Interviewer: The target is a coenzyme Q-binding protein COQ10 START domain-containing protein from Prochlorococcaceae: MSQLDFNERTIEQTMEVLPGGTRRLAAQLRTRTNFDALWNVLTNYDHLSEFIPNLASSKLVFRDENRIHLRQVGSQEFFGFTFSAEVLLELIENKADGILKFSLLEGDFRRFEGSWAIKQSASGQGSSIIYELIVQGCFGMPVSLIEDRLRIDLTNNLLAVEKASFEMLAKSN

The starting design is an 81-residue minibinder: SDEDKIRKIYKLLNPKEQVLLLAISVVFWLIYKIGKIIIKNKGGELSEDDKKEIEKLMDQIKQLYEMMLRDHPEKMAEILQ

The two are predicted to dock like this:
């Protein structure tokens, strides 16, 4: 049991109900991995689907310095069937502040925007991963019916990013 | 809003009823996606890729409908009357 038992970890998360069937979700994970490992994992865009649960594909389609267009297909299993939602996102990298903002260019949502933020602890002995999402569904897929699934996925995505960063550091040694 | 009313109803349902409501919502969402493809073409001819996507979505609707009939026969009988 030298590794932490991640099954007992609690991720701080909130959900706010906004008008028009919109949800603001946020989650924070405190971790012992470091800023550079987390940033490298999050910005390795073509490989995100290899470890992010329910992400079927993630493809970089355009880059101009810190401005990126990223096409992603998220999938979920309902009733034994796989259902997918596609987004084309614009991301703005601000590594100096540890912020990766994203907004929706087109896709299967009315709104899908937010940010990843990585904050190194004052001691330099760890980091926080903060994810924020504002999402509004299209007709027929009201976010209110799937919000519990979104919260579970949010938690699992943060843990997957952390695990990938530890694996990256282990290979570097 | 209508979304908030749906959320309140959903929270009051038992797990089996929740599954059925979600399945119905997914069917409407799949119909919406098909409509988007047709509208994007402005009534013109569909590409082969668009035809294949619509066929996939229609097959998913069919499979969901069959699951709802199989797993919720009494509720579906009420709905279809």
């Amino acid at each position: 049991m030298s590794q932490l038992d991640f099954n007992e970890r609690t991720i701080e998360q909130t959900m706010e109900v906004l008008p028009g069937g919109t949800r603001r979700l946020a989650a924070q994970l405190r971790t012992r991995t470091n800023f550079d490992a987390l940033w490298n994992v999050l910005t390795n865009y073509d490989h995100l689907s290899e470890f992010i649960p329910n992400l079927a594909s993630s493809k970089l389609v355009f880059r101009d310095e810190n401005r990126i267009h990223l096409r992603q297909v998220g999938s979920q299993e309902f009733f034994g069937f796989t259902f997918s939602a596609e987004v084309l996102l614009e991301l703005i990298e601000n590594k100096a502040d540890g912020i990766l903002k994203f907004s929706l260019l087109e896709g299967d949502f009315r709104r899908f925007e937010g940010s990843w933020a990585i904050k190194q602890s004052a001691s330099g002995q760890g980091s926080s991963i903060i994810y924020e999402l504002i999402v509004q569904g299209c007709f027929g897929m009201p976010v209110s019916l799937i919000e519990d699934r979104l919260r579970i996925d949010l938690t699992n995505n943060l843990l997957a990013v952390e695990k990938a960063s530890f694996e990256m550091l282990a290979k570097s040694n | 809003s209508d979304e908030d009313k749906i959320r309140k109803i959903y929270k009051l349902l038992n797990p089996k009823e929740q599954v059925l409501l979600l399945a119905i919502s997914v069917v409407f969402w799949l119909i919406y996606k098909i409509g988007k493809i047709i509208i994007k073409n402005k009534g013109g001819e569909l590409s082969e890729d668009d035809k294949k996507e619509i066929e996939k979505l229609m097959d998913q609707i069919k499979q969901l409908y069959e699951m709802m009939l199989r797993d919720h026969p009494e509720k579906m009988a009420e709905i279809l009357q």

Where do they meet?

Designer: Every structure and binding outcome here comes from prediction rather than measurement. The binder has three helices. Its second and third cover the target's Phe78, Phe79, Phe81 and Phe83, and the second also reaches target Asp108 and Met141. The first lies by target Ser144 and Leu145, among charges of both signs.

Interviewer: The starting design is our first baseline. Binder Lys11, in helix 1, forms a salt bridge with target Asp148. Is Lys11Arg a gain-of-affinity swap?

Designer: No, predicted affinity is about unchanged, so the baseline stays. Arginine pairs with both Glu147 and Asp148 on the target, but the extra bridge brings no evident benefit.

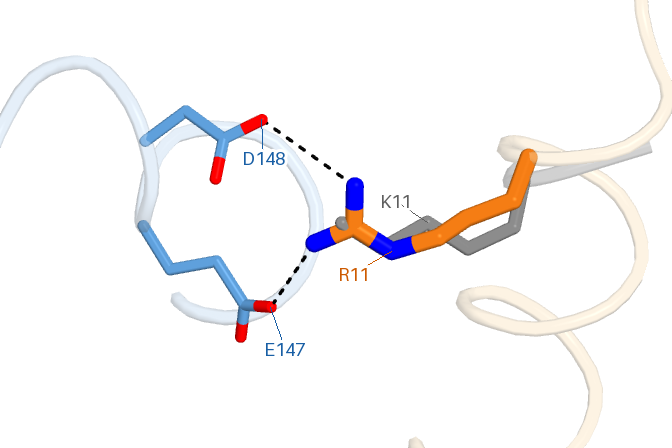
Lys11Arg near target Glu147 and Asp148, with the old side chain gray, the new one orange and target residues blue. Only one of the repeated predictions is pictured each time, with dashes for its possible hydrogen bonds; only those that persist from model to model count as bonds in the text.

Interviewer: Binder Glu3 touches target Gly21 and hydrogen-bonds to Ser144, while binder Lys33 bonds to the target's Ser84 backbone and pairs with Asp108. Is Glu3Thr with Lys33Thr harmful or helpful to the complex?

Designer: Harmful, by prediction, and neither is kept. The binder cannot be placed reliably, so its new contacts are unknown. Threonine may be too short to replace those polar links, but the two effects cannot be separated.

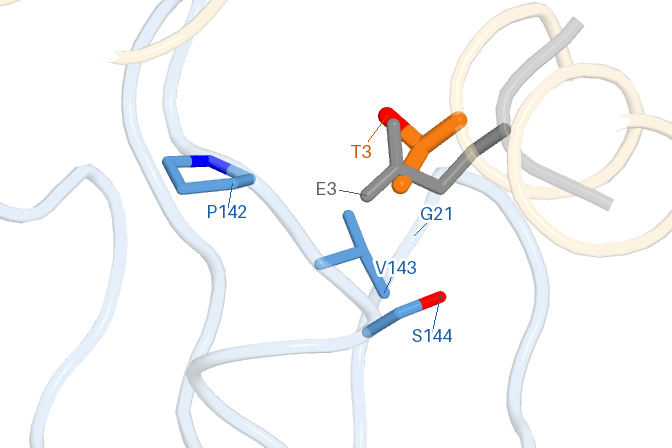
Glu3Thr with target Gly21, Pro142 and Ser144.

Interviewer: Binder Lys36 bonds to the target's Gly107 backbone and pairs with Asp108, and binder Gln63 rests on target Phe81. Rate Lys36Ser with Gln63Trp as positive, negative or null for affinity.

Designer: Negative, most likely, so the baseline stands. Again the model offers no trustworthy arrangement of the complex. The lost charge or the added bulk could be responsible.

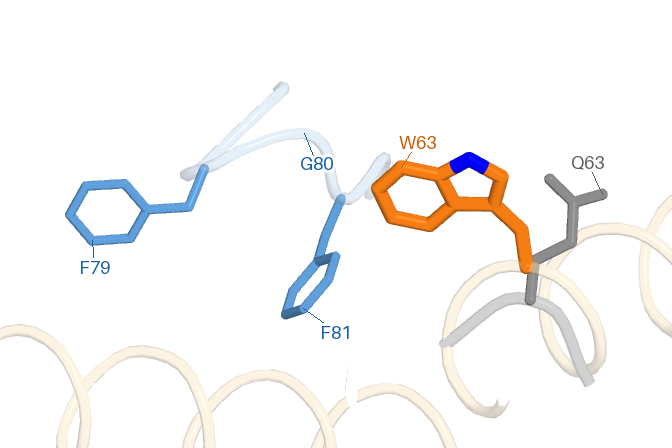
Gln63Trp with target Phe79, Gly80 and Phe81.

Interviewer: Binder Tyr10, in helix 1, lies against target Leu145. Is Tyr10Phe expected to enhance or reduce affinity?

Designer: It is expected to do neither, and tyrosine stays. Phenylalanine keeps that contact, and binder Trp29 picks up one with target Ser84. The hydroxyl seems dispensable for covering a leucine.

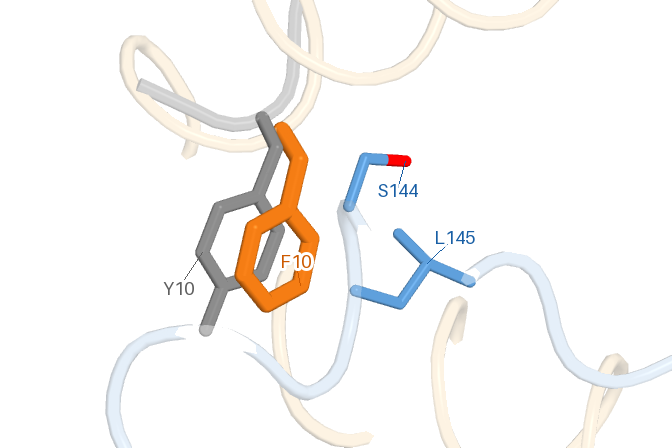
Tyr10Phe beside target Ser144 and Leu145.

Interviewer: Binder Leu22, in helix 2, touches target Phe78, Phe79 and Leu145. With Leu22Tyr, does the binder hold on any differently?

Designer: Not really; the modelled hold is much as before, so leucine remains. Tyrosine keeps target Phe78 and Leu145, while both it and binder Met67 lose target Phe79. The larger ring appears tolerated without offering an advantage.

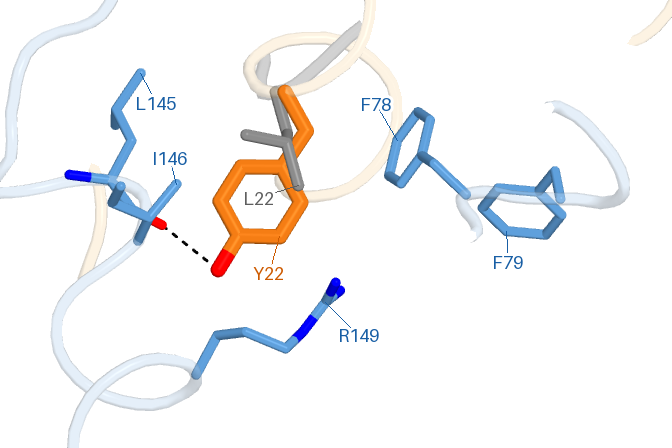
Leu22Tyr among target Phe78, Phe79 and Leu145.

Interviewer: Binder Arg7, in helix 1, touches the target's Ser144, pairs with its Glu147 and sits near its Arg23. Is Arg7Asp a gain-of-affinity swap?

Designer: Yes, predicted affinity improves, and this becomes the baseline. Aspartate forms a salt bridge with target Arg23 and a hydrogen bond to Ser144, probably turning repulsion into attraction. Nearby, binder Glu3 now pairs with target Arg110 and binder Asp4 bonds to the target's Gly20 backbone, though a few other contacts drop away.

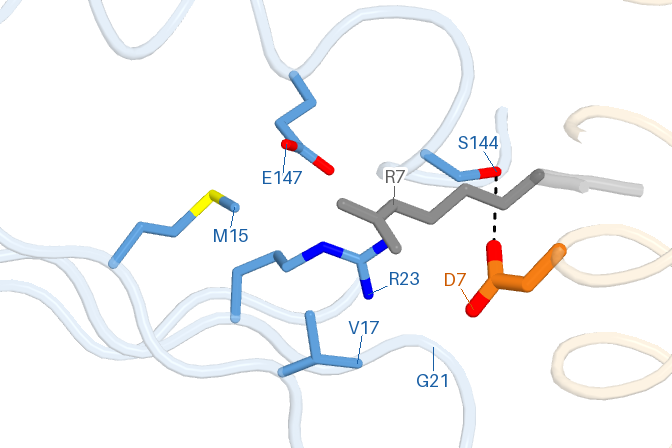
Arg7Asp with target Arg23, Ser144 and Glu147.

Interviewer: Binder Val26, in helix 2, now rests on target Phe78. Is Val26Leu harmful or helpful?

Designer: Helpful, in the model, and it is carried forward. Leucine reaches target Phe78, Phe79, Phe83 and Met141. Binder Leu30 and Leu64 also gain contact with target Phe83, as binder Trp29 loses it. The longer side chain likely fills a hydrophobic hollow that valine leaves partly empty.

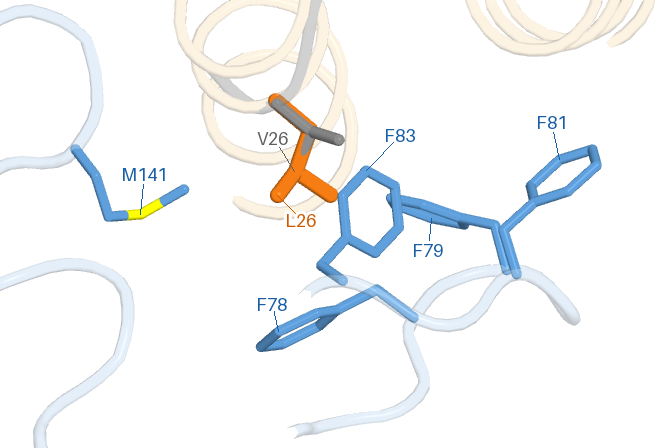
Val26Leu among target Phe78, Phe79, Phe83 and Met141.

Interviewer: Binder Asp7 has its links to target Arg23 and Ser144. How do you rate Asp7His for affinity: positive, negative or null?

Designer: Negative, the prediction suggests, so aspartate stays. Histidine merely leans on target Ser144, and several contacts elsewhere go, including binder Leu26 against target Met141. A mostly neutral ring presumably cannot replace the charge pair.

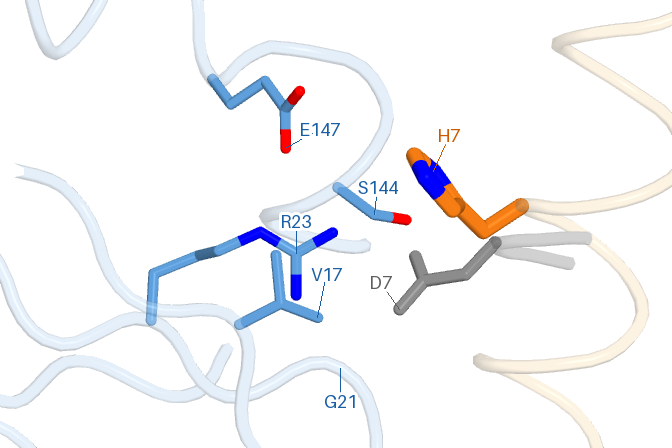
Asp7His with target Arg23, Ser144 and Glu147.

Interviewer: The next step combines Tyr10Phe and Tyr32Trp. Binder Tyr10 touches target Leu145, while binder Tyr32 lies against target Cys138 and Asp108, hydrogen-bonding to the latter. Should the pair enhance or reduce affinity?

Designer: It is expected to reduce it, and both tyrosines stay. Binder Phe10 shifts to target Ser144, and binder Trp32 keeps its neighbors but loses the hydrogen bond. Since Tyr10Phe alone is neutral, suspicion falls on Tyr32Trp, although that comparison comes from an earlier baseline.

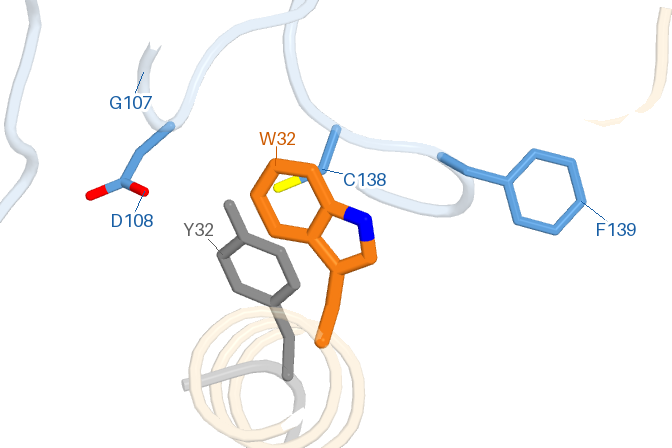
Tyr32Trp near target Asp108, Cys138 and Phe139.

Interviewer: Back to binder Asp7, bonded to target Arg23 and Ser144. If we swap in Asp7Lys, does the hold change?

Designer: Yes, the binder is predicted to lose some hold, so the baseline is unchanged. Lysine pairs with target Glu147 and bonds to the Ser144 backbone, but the bridge to target Arg23 goes, as do binder Asp4's bonds to the target backbone. Aspartate outdoes arginine, histidine and lysine here, which suggests that target Arg23 is the charge worth matching.

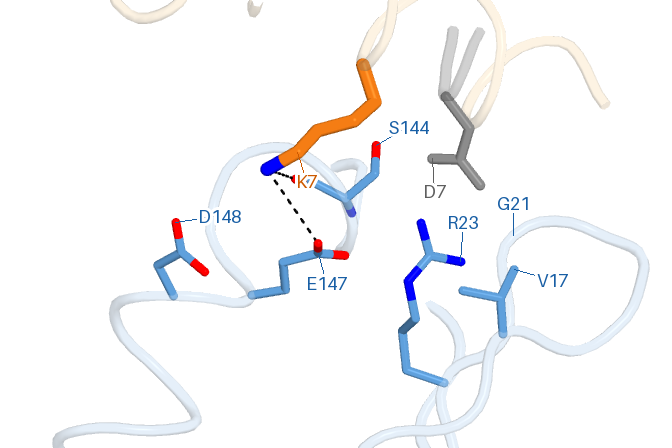
Asp7Lys with target Arg23, Ser144 and Glu147.

Interviewer: Binder Glu3 touches target Gly20 and pairs with Arg110, and binder Lys33 still links to target Ser84 and Asp108. Does Glu3Asp with Lys33Met gain affinity?

Designer: No, computed affinity is about the same, and neither is adopted. Binder Asp3 preserves both contacts, whereas Met33 only grazes target Ser84. The lysine's polar links therefore look dispensable, at least in this pairing.

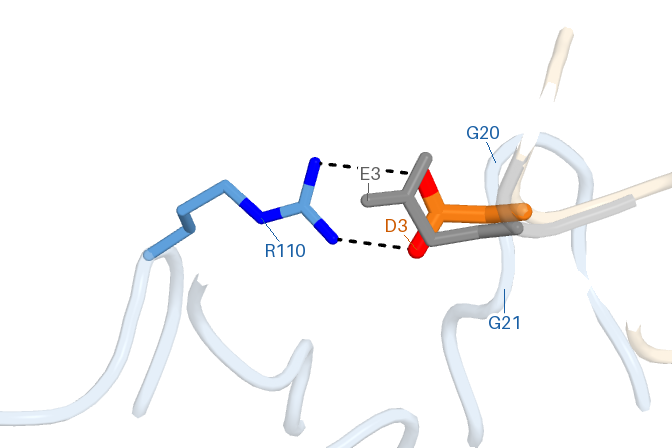
Glu3Asp near target Gly20, Gly21 and Arg110.

Interviewer: In helix 2, binder Ala23 touches target Phe79. Binder Trp29 bonds to the target's Ser84 backbone and contacts its Ala85, Asp108, Cys138 and Met141. Is Ala23Lys with Trp29Tyr harmful or helpful?

Designer: Helpful, as modelled, and both join the baseline. Lysine still lies on target Phe79, and tyrosine keeps the backbone bond along with target Cys138 and Met141. Binder Met67 moves from target Phe79 to Phe81. These contacts do not explain the gain, and neither swap can take sole credit.

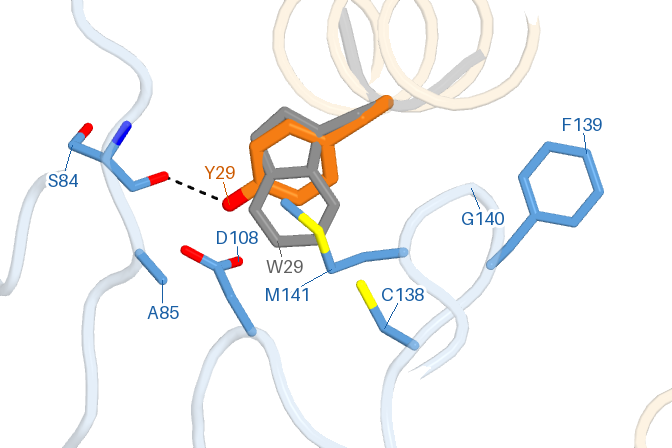
Trp29Tyr with target Ser84, Cys138 and Met141.

Interviewer: Binder Gln60, in helix 3, only brushes target Phe81 and Thr82. Rate Gln60Met as positive, negative or null.

Designer: Positive for predicted affinity, so it is kept. Methionine settles against target Phe81 and Phe83. Its flexible, nonpolar chain probably suits those rings better than an amide, which is costly to take out of water.

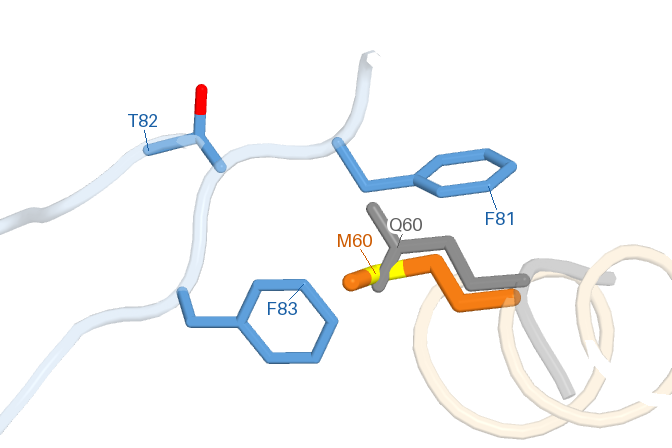
Gln60Met beside target Phe81, Thr82 and Phe83.

Interviewer: Binder Ser1, at the tip of the chain, scarcely meets target Gly20, and binder Gln63 rests on target Phe81. Is Ser1Tyr with Gln63Gly expected to enhance or reduce affinity?

Designer: Neither is expected, and the baseline holds. The tyrosine skims target Gly140, while the glycine has little contact with target Phe81. Both positions seem peripheral, unless their effects cancel.

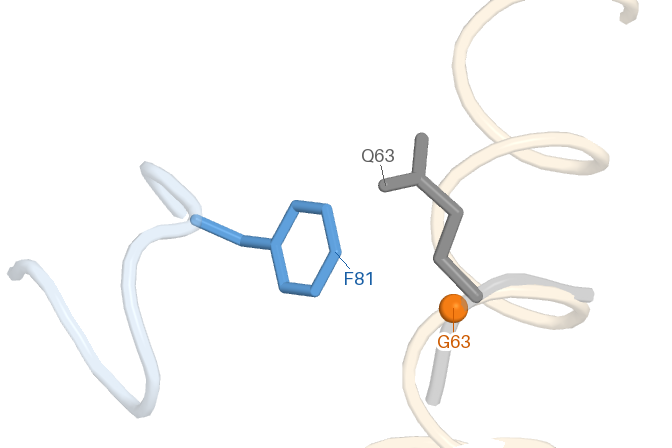
Gln63Gly beside target Phe81.

Interviewer: Binder Asp4, in helix 1, hydrogen-bonds to the target's Gly20 backbone. Does Asp4Glu make the binder hold on any differently?

Designer: Not really; the prediction is much the same, and aspartate stays. Glutamate keeps the bond and also presses against target Gly20, a contact that binder Glu3 gives up. It looks like an even trade.

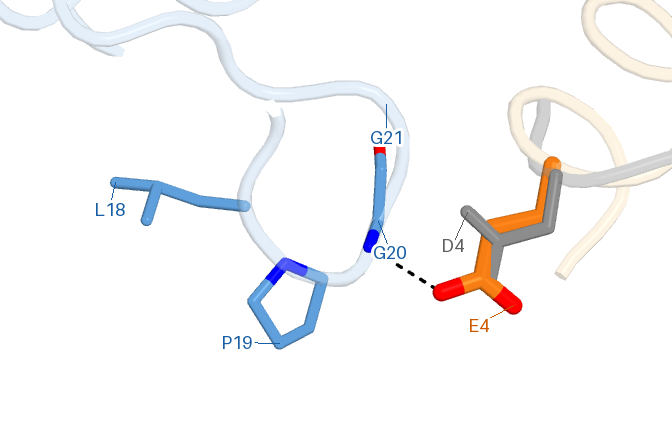
Asp4Glu near target Pro19, Gly20 and Gly21.

Interviewer: Binder Lys36 pairs with target Asp108, and binder Leu64, in helix 3, sits among target Phe79, Phe81 and Phe83. Is Lys36Arg with Leu64Tyr a gain for affinity?

Designer: No, predicted affinity falls sharply, and both are dropped. Arginine keeps the bridge and bonds to the target's Gly107 backbone. Tyrosine keeps the aromatic neighbors and bonds to the target's Phe78 backbone. The contacts alone do not account for the fall. A bulky, polar-tipped ring may strain the hydrophobic patch, but this step does not isolate it.

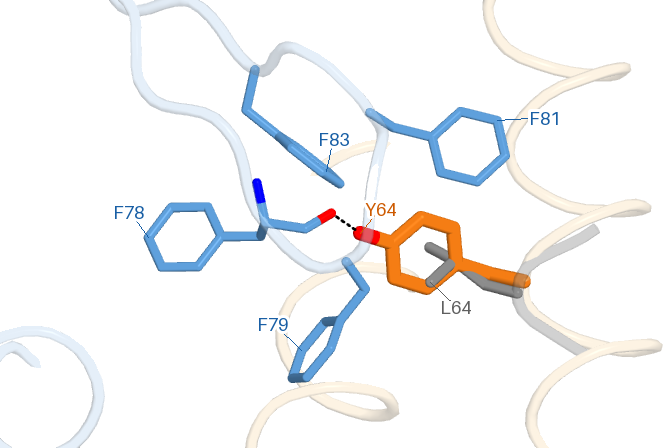
Leu64Tyr among target Phe78, Phe79, Phe81 and Phe83.

Interviewer: Binder Lys23 lies on target Phe79. Is Lys23Phe harmful or helpful?

Designer: Harmful, according to the model, so lysine stays. The new ring also meets target Phe79, and binder Met76 joins it there. Nothing in those contacts explains the loss, but an aromatic neighbor evidently need not call for an aromatic partner.

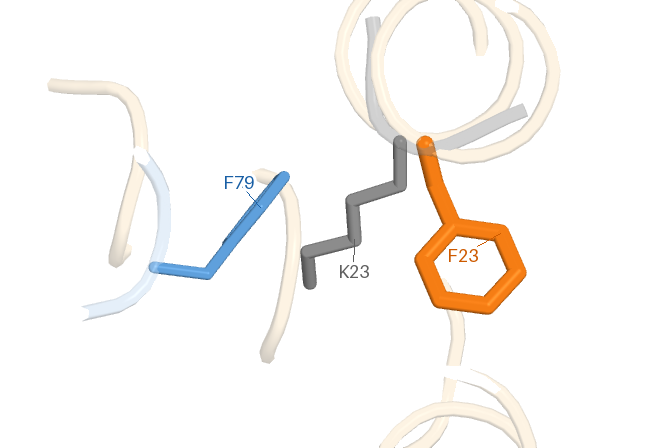
Lys23Phe beside target Phe79.

Interviewer: Which design comes out best overall?

Designer: The one carrying Arg7Asp, Ala23Lys, Val26Leu, Trp29Tyr and Gln60Met. It is predicted to bind far better than the start, with a confidently modelled interface. Its sequence is: SDEDKIDKIYKLLNPKEQVLLLKISLVFYLIYKIGKIIIKNKGGELSEDDKKEIEKLMDMIKQLYEMMLRDHPEKMAEILQ

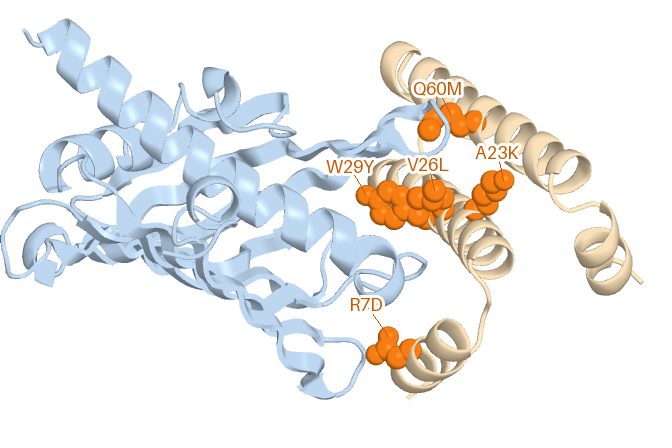
The whole final complex, with the target pale blue, the binder pale orange and side chains that differ from the start as orange spheres.

Interviewer: So what does this target want from a binder?

Designer: The predictions favor flexible, nonpolar side chains over the target's Phe78, Phe79, Phe81 and Phe83. Binder Leu26 and Met60 have the clearest support, with Leu22, Leu30 and Leu64 completing the cover. They also favor aspartate at binder position 7, facing target Arg23 and Ser144, and the combination of binder Lys23 and Tyr29.

Around that core, the favored design keeps acids at binder positions 3 and 4, toward target Arg110 and Gly20, where either length seems acceptable. It also keeps binder Tyr32 and Lys36 toward target Asp108.

On the binder, the predictions argue against a positive charge or histidine at 7 and phenylalanine at 23. Paired swaps cast less certain doubt on threonines at 3 and 33, serine at 36 with tryptophan at 63, and tryptophan at 32. The combination most to avoid is arginine at 36 with tyrosine at 64, despite its extra hydrogen bonds.